Side-chain requirements of a minibinder against an Rrf2 family regulator

A protein surface made largely of loops poses an awkward chemical problem. Its exposed backbone groups and polar side chains are already well served by water, so a binder must replace the hydrogen bonds it displaces while also covering scattered nonpolar patches. The site considered here, on an Rrf2 family transcriptional regulator from Candidatus Egerieicola, combines such loops with adjoining helices and strands, and the binder is a helical protein of 81 residues. All structures and binding outcomes described here are computed, and none has been measured.

Target sequence: MYITLEADYAVRILLYLYEQGKRCDAKTISEDTEVTLRFALKILRKLAAAGLVQSFKGFKGGYEVACPANQTTLYDVIQTIEGNCHISRCLDNEVGCNAGREATCRMRREFARITKILEQELKQVTFQKMLEGECPCAAAANA

Starting binder sequence: GGSEERRERRRQEALERARRIARRFRRYFRKNSRGMSAAQKRAARASIQSSFRFVQRNAIREDGVYDEDIDRIFDEAMDAQ

Mutations are always in the binder. Each mutant is made from, and compared with, the parent sequence, meaning the best design up to that point.

S47->Q alters a serine in binder helix 2 that hydrogen bonds to target N70 and Q71 through its side chain, and to N70 through its backbone. The predicted binding outlook is negative. The glutamine keeps only the backbone bond, probably because its longer side chain overshoots partners that a short hydroxyl reaches easily.

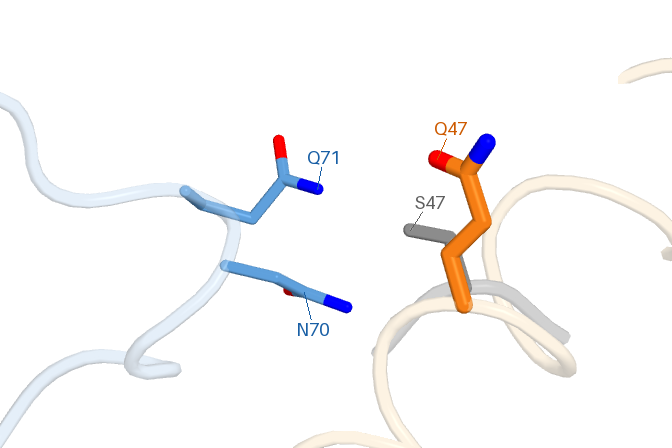
S47->Q beside target N70 and Q71, with the old side chain in gray, the new one in orange and target residues in blue. Only one of the repeated predictions is pictured each time, with dashes for its possible hydrogen bonds; the text goes by what most predictions agree on, which may be fewer bonds.

F54->L and N58->S come together farther along helix 2. The phenylalanine rests against target A69, Q128 and L131, and the asparagine hydrogen bonds to the backbone of target E19 and Q20. For this pair, binding is expected to fall sharply. The mutant cannot be placed reliably on the target. Both replacements are smaller and may leave their partners out of reach, although their effects cannot be separated.

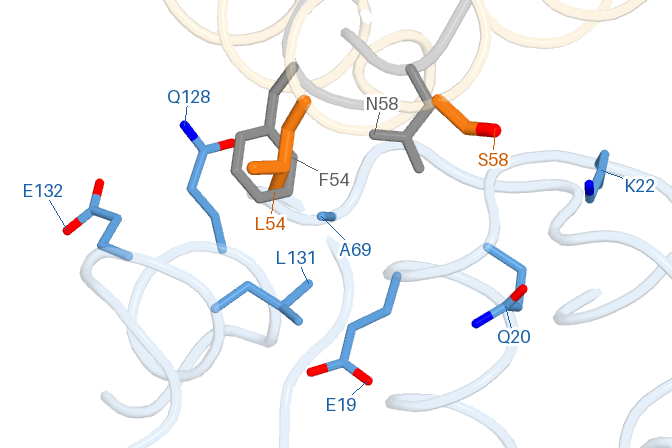
F54->L and N58->S, with target residues including E19, Q20, A69, Q128 and L131.

S47->D and I48->L change the serine bonded to target N70 and Q71 and the isoleucine lying against target P68. With these mutations in the binder, modelled affinity drops steeply, and no dependable bound arrangement emerges. A carboxylate may be costly to strip of water here, and leucine's different branching may fit the proline less well. Either could be responsible.

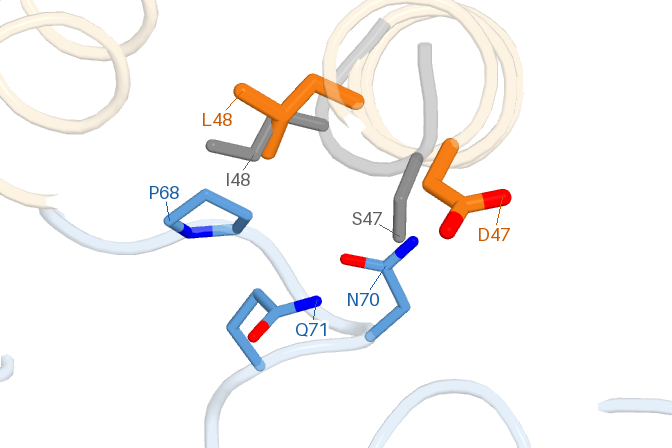
S47->D and I48->L near target P68, N70 and Q71.

R20->M replaces a helix 1 arginine that lies on target F56 and forms a salt bridge with target E64, while sitting near the like charge of target R23. The calculation suggests much poorer binding, and the position of the binder becomes uncertain. Methionine offers a flexible nonpolar chain and removes any repulsion, so the result implies that the charged, planar head of arginine is worth more than it costs.

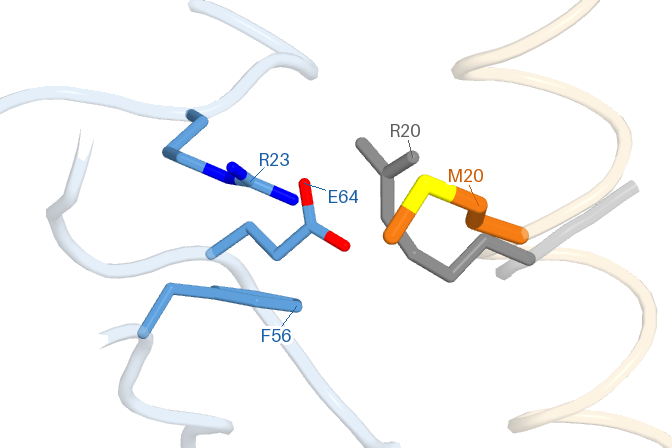
R20->M with target R23, F56 and E64.

R20->I removes the same arginine from target F56 and E64, and is paired with R57->M, at a helix 2 residue that only grazes target Y18 and E19. Predicted affinity for this mutant goes down. No convincing complex is obtained, which is consistent with a nonpolar residue being an inadequate substitute at position 20. The contacts do not explain why the loss is milder than with R20->M.

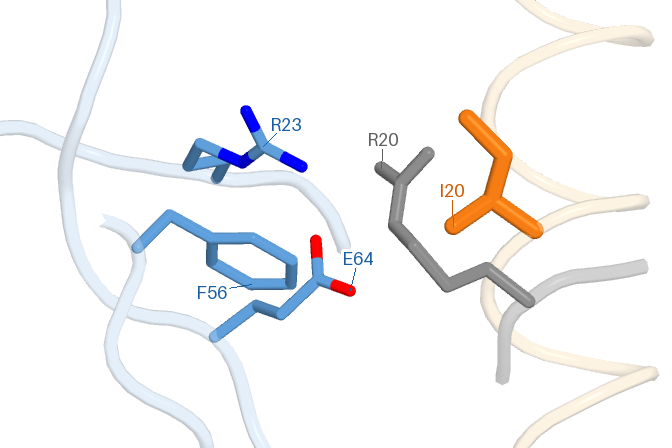
R20->I with target R23, F56 and E64.

R17->E is combined with S47->D. The helix 1 arginine hydrogen bonds to the backbone of target G21 and leans on target K22, while the serine serves target N70 and Q71. The computed outlook for binding is unfavorable, and the mutant has no well-defined placement. Both mutations put an acid where a hydrogen bond donor stood, which may leave target acceptors unsatisfied, but neither is tested alone.

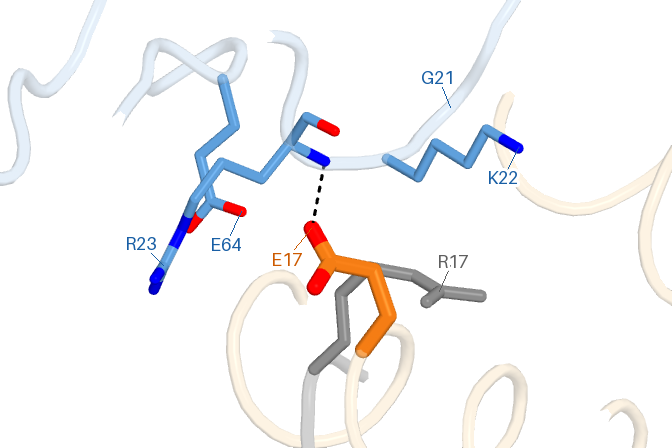
R17->E among target G21, K22, R23 and E64.

I21->Q and F25->M lie a turn apart on helix 1. The isoleucine makes marginal contact with target G21, E64 and V65, and the phenylalanine covers target C67 and P68. Binding is expected to fall for this mutant. Its contacts cannot be assigned with confidence, but adding a polar amide and removing a rigid ring plausibly weakens the nonpolar face of the helix. The starting design remains the parent sequence.

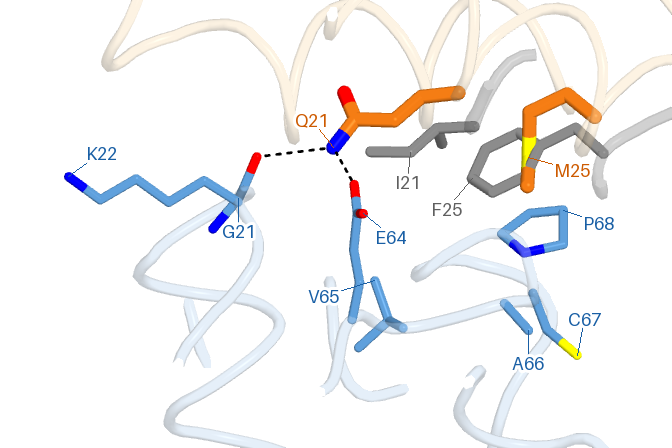
I21->Q and F25->M, with target G21, K22 and the stretch from E64 to P68.

R24->N shortens a helix 1 residue that lies against target Q54 and A66 and forms a salt bridge with target E64. With asparagine in this position, predicted affinity rises. It hydrogen bonds to target E64 and the backbone of V65 while staying against A66, so a compact amide seems to suit this strand better than a long cation. Elsewhere, binder F54 gains contact with target E132, binder V55 meets target G21, and binder Q56 bonds to the G21 backbone. Binder R17 loses its own bond to that backbone, and binder R20 loses its salt bridge, suggesting that the bridge alone does not explain the value of R20. The mutant becomes the parent sequence.

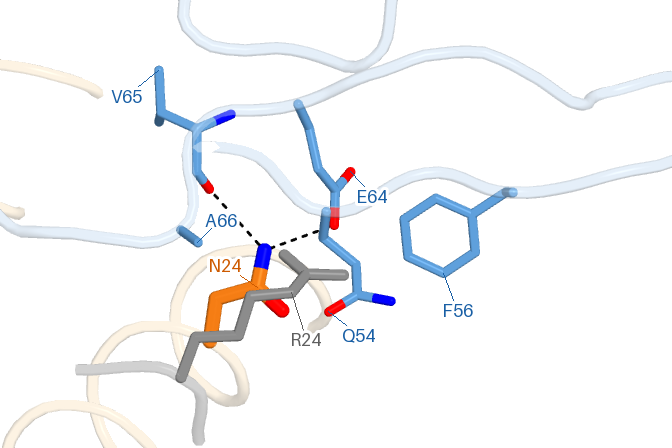
R24->N with target Q54, F56, E64, V65 and A66.

R27->D and S51->H affect different helices. The arginine, on helix 1, scarcely reaches target Q54. The serine, on helix 2, nestles against target P68 and N70 and hydrogen bonds to target Q128 and the backbone of A69 and N70. Modelling suggests far poorer binding, with no trustworthy bound structure. An imidazole ring is probably too large for the serine's niche, though the charge reversal may also contribute.

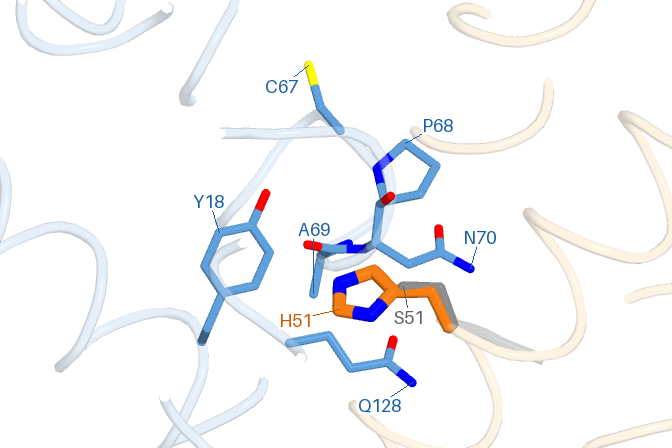
S51->H, with the mutant laid onto the earlier design's pose, near target Y18, C67 to N70 and Q128.

F25->Y and F54->K alter rings that now contact target A66, C67 and P68 and target Q128, L131 and E132, respectively. Predicted affinity goes down by a wide margin, and the binder finds no settled position. Lysine might in principle pair with target E132, but any such benefit appears to be outweighed by the loss of one ring, the added hydroxyl on the other, or both.

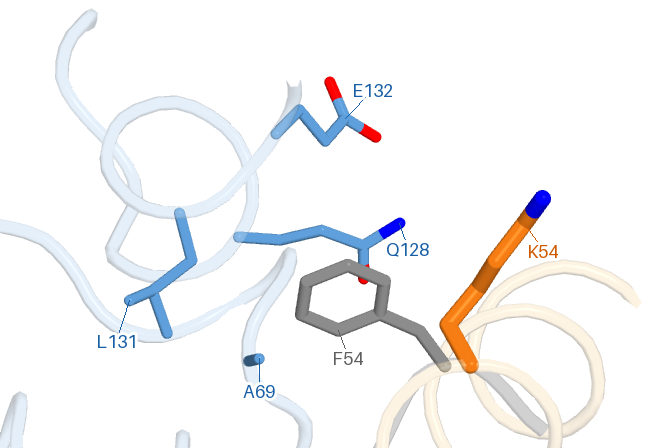
F54->K, with the mutant laid onto the earlier design's pose, near target A69, Q128, L131 and E132.

Q56->M replaces the helix 2 glutamine that hydrogen bonds to the backbone of target G21. The modelled effect on binding is negative. Methionine merely brushes G21, and binder V55 loses contact with that glycine, although binder R20 regains its salt bridge to target E64. Because the old and new side chains are similar in length, the missing amide is the likely cause.

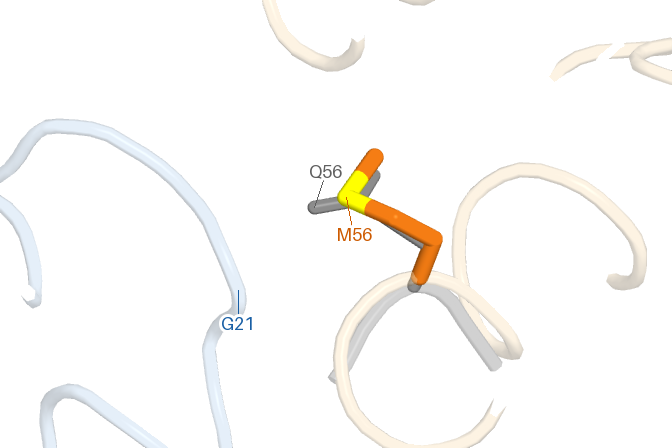
Q56->M beside target G21.

F25->W enlarges the ring that covers target A66, C67 and P68. Here binding is expected to fall a long way. Tryptophan still touches C67 and P68 and adds a hydrogen bond to the C67 backbone, but it leaves A66. Binder S51 also parts from target P68, and binder V55 from target Y18 and G21. The bulkier ring may wedge helix 2 away, at a cost that the new bond cannot repay.

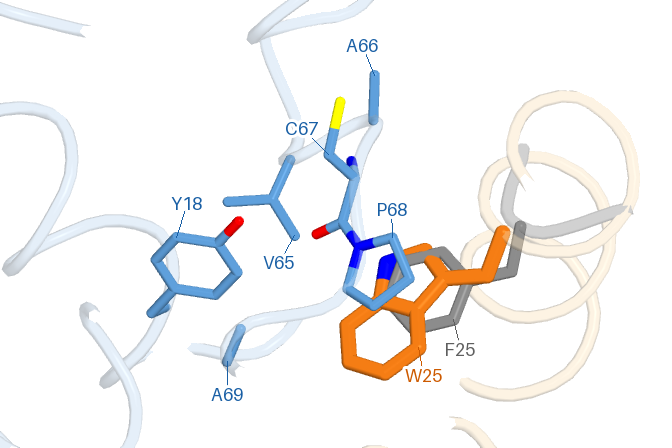
F25->W with target Y18 and the stretch from V65 to A69.

A44->L and S50->E change helix 2 residues that have no persistent contact with the target. When both are put into the binder, computed affinity rises. The leucine lightly touches target Q71, and the glutamate hydrogen bonds to target N70 and Q128 despite the nearby negative charge of target E132. The longer reach of glutamate is a plausible explanation, but leucine may help as well. Both mutations join N24 in the parent sequence.

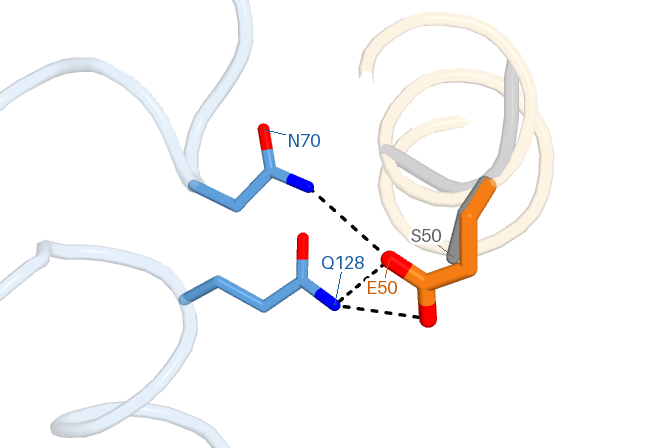
S50->E with target N70 and Q128.

R17->N shortens the helix 1 arginine, which at this stage simply rests on target K22. The calculation points to better binding. Asparagine keeps that contact, and binder R20 now settles against target R23 and F56. Removing a positive charge near target K22 and R23 may ease repulsion and make room for binder R20. N17 is carried into the parent sequence.

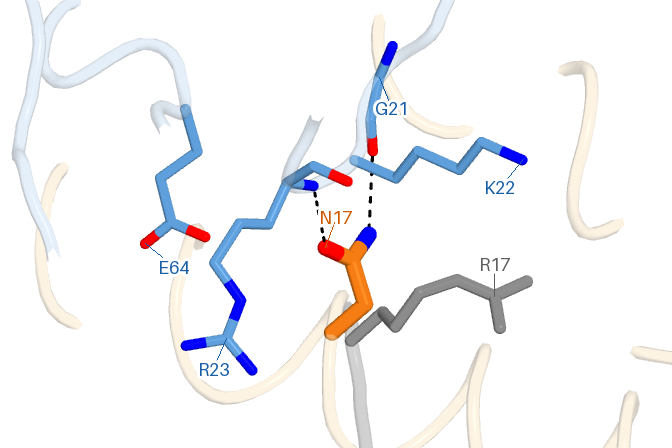
R17->N among target G21, K22, R23 and E64.

N17->Q and S51->I change the asparagine touching target K22 and the serine bonded to target A69, N70 and Q128. Predicted affinity for the mutant goes down greatly. The binder docks differently, with the glutamine making no lasting contact and the isoleucine lying among target I3, I87, L118 and L122. A branched side chain without a hydroxyl probably cannot occupy the original polar niche, although a role for the glutamine is not excluded.

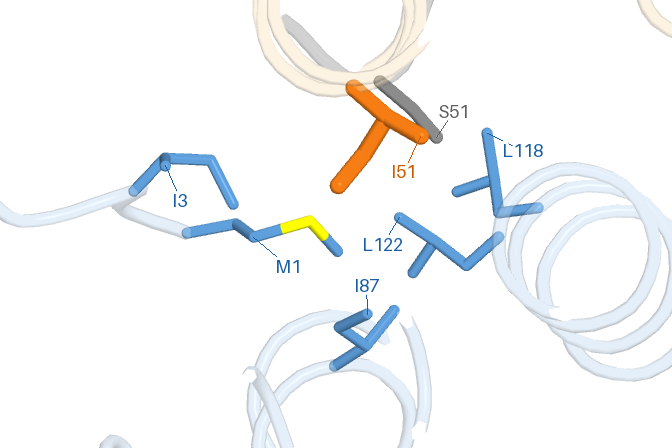
S51->I, with the old binder laid onto the new pose, near target M1, I3, I87, L118 and L122.

S51->E changes only the serine, which is tucked between the target's P68 to N70 loop and Q128. The predicted binding outlook is strongly negative, and no reliable complex results. Polarity is evidently not enough, presumably because glutamate is too long, is costly to bury and cannot donate a hydrogen bond as a hydroxyl does.

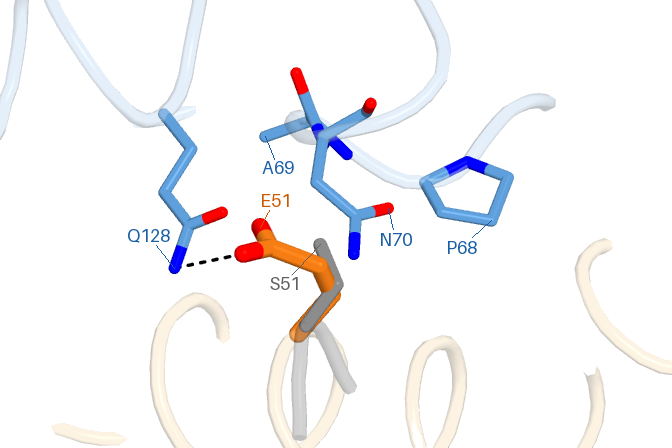
S51->E with target P68, A69, N70 and Q128.

S51->Y puts a phenol in place of the same serine, against target P68, A69, N70 and Q128. Binding is expected to fall severely, and the bound geometry is left unresolved. Tyrosine retains a hydroxyl but holds it at the far end of a ring. Together with the histidine, isoleucine and glutamate mutants, this suggests that the niche accepts only a small residue.

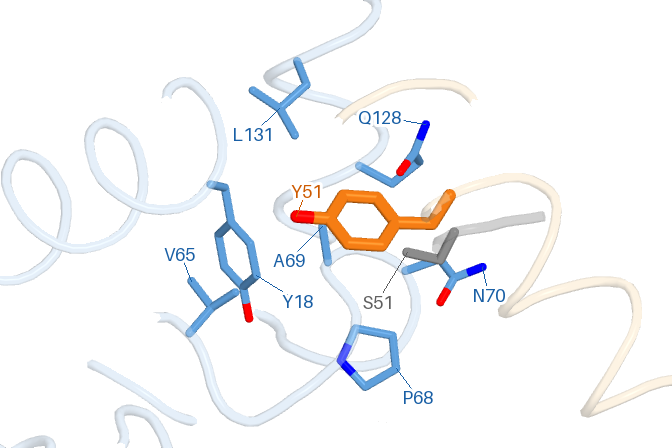
S51->Y with target residues including Y18, P68, A69, N70 and Q128.

The best design overall carries R17->N, R24->N, A44->L and S50->E, and is predicted to bind far better than the starting design. In its confidently modelled interface, binder R20 again forms a salt bridge with target E64, binder I21 lies against target E64 and V65, and binder E50 keeps its hydrogen bond to target Q128 but not to N70.

Final binder sequence: GGSEERRERRRQEALENARRIARNFRRYFRKNSRGMSAAQKRALRASIQESFRFVQRNAIREDGVYDEDIDRIFDEAMDAQ

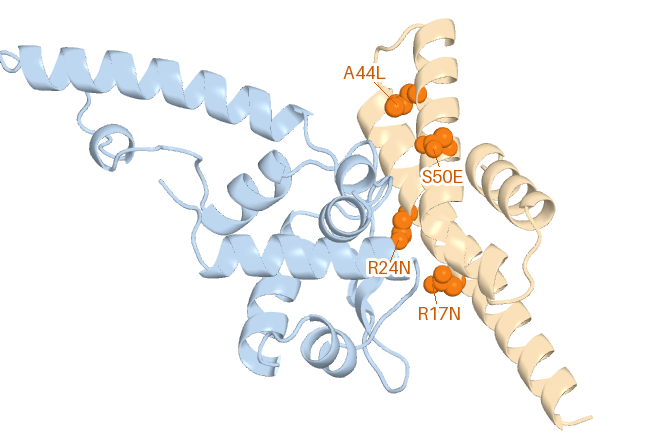
The whole final complex, with the target in pale blue, the binder in pale orange and side chains that differ from the start as orange spheres.

For this target, the predictions favor short polar side chains where the binder approaches the strand and loop from E64 to Q71. Binder S51 is the clearest case, supported by serine at 47 and asparagine at 24. They also favor closely fitted nonpolar cover, with binder F25, Y28 and I48 around target P68 and binder F54 against target L131, although of these only F25 is tested alone. Around this center, the preferred binder residues are arginine at 20 facing target F56 and E64, a neutral asparagine at 17 beside target K22, and glutamine at 56 reaching the backbone of target G21, with L44 and E50 favored as a pair. The predictions argue against lengthening either serine, enlarging the ring at 25, or replacing the polar ends of binder R20 and Q56 with nonpolar groups.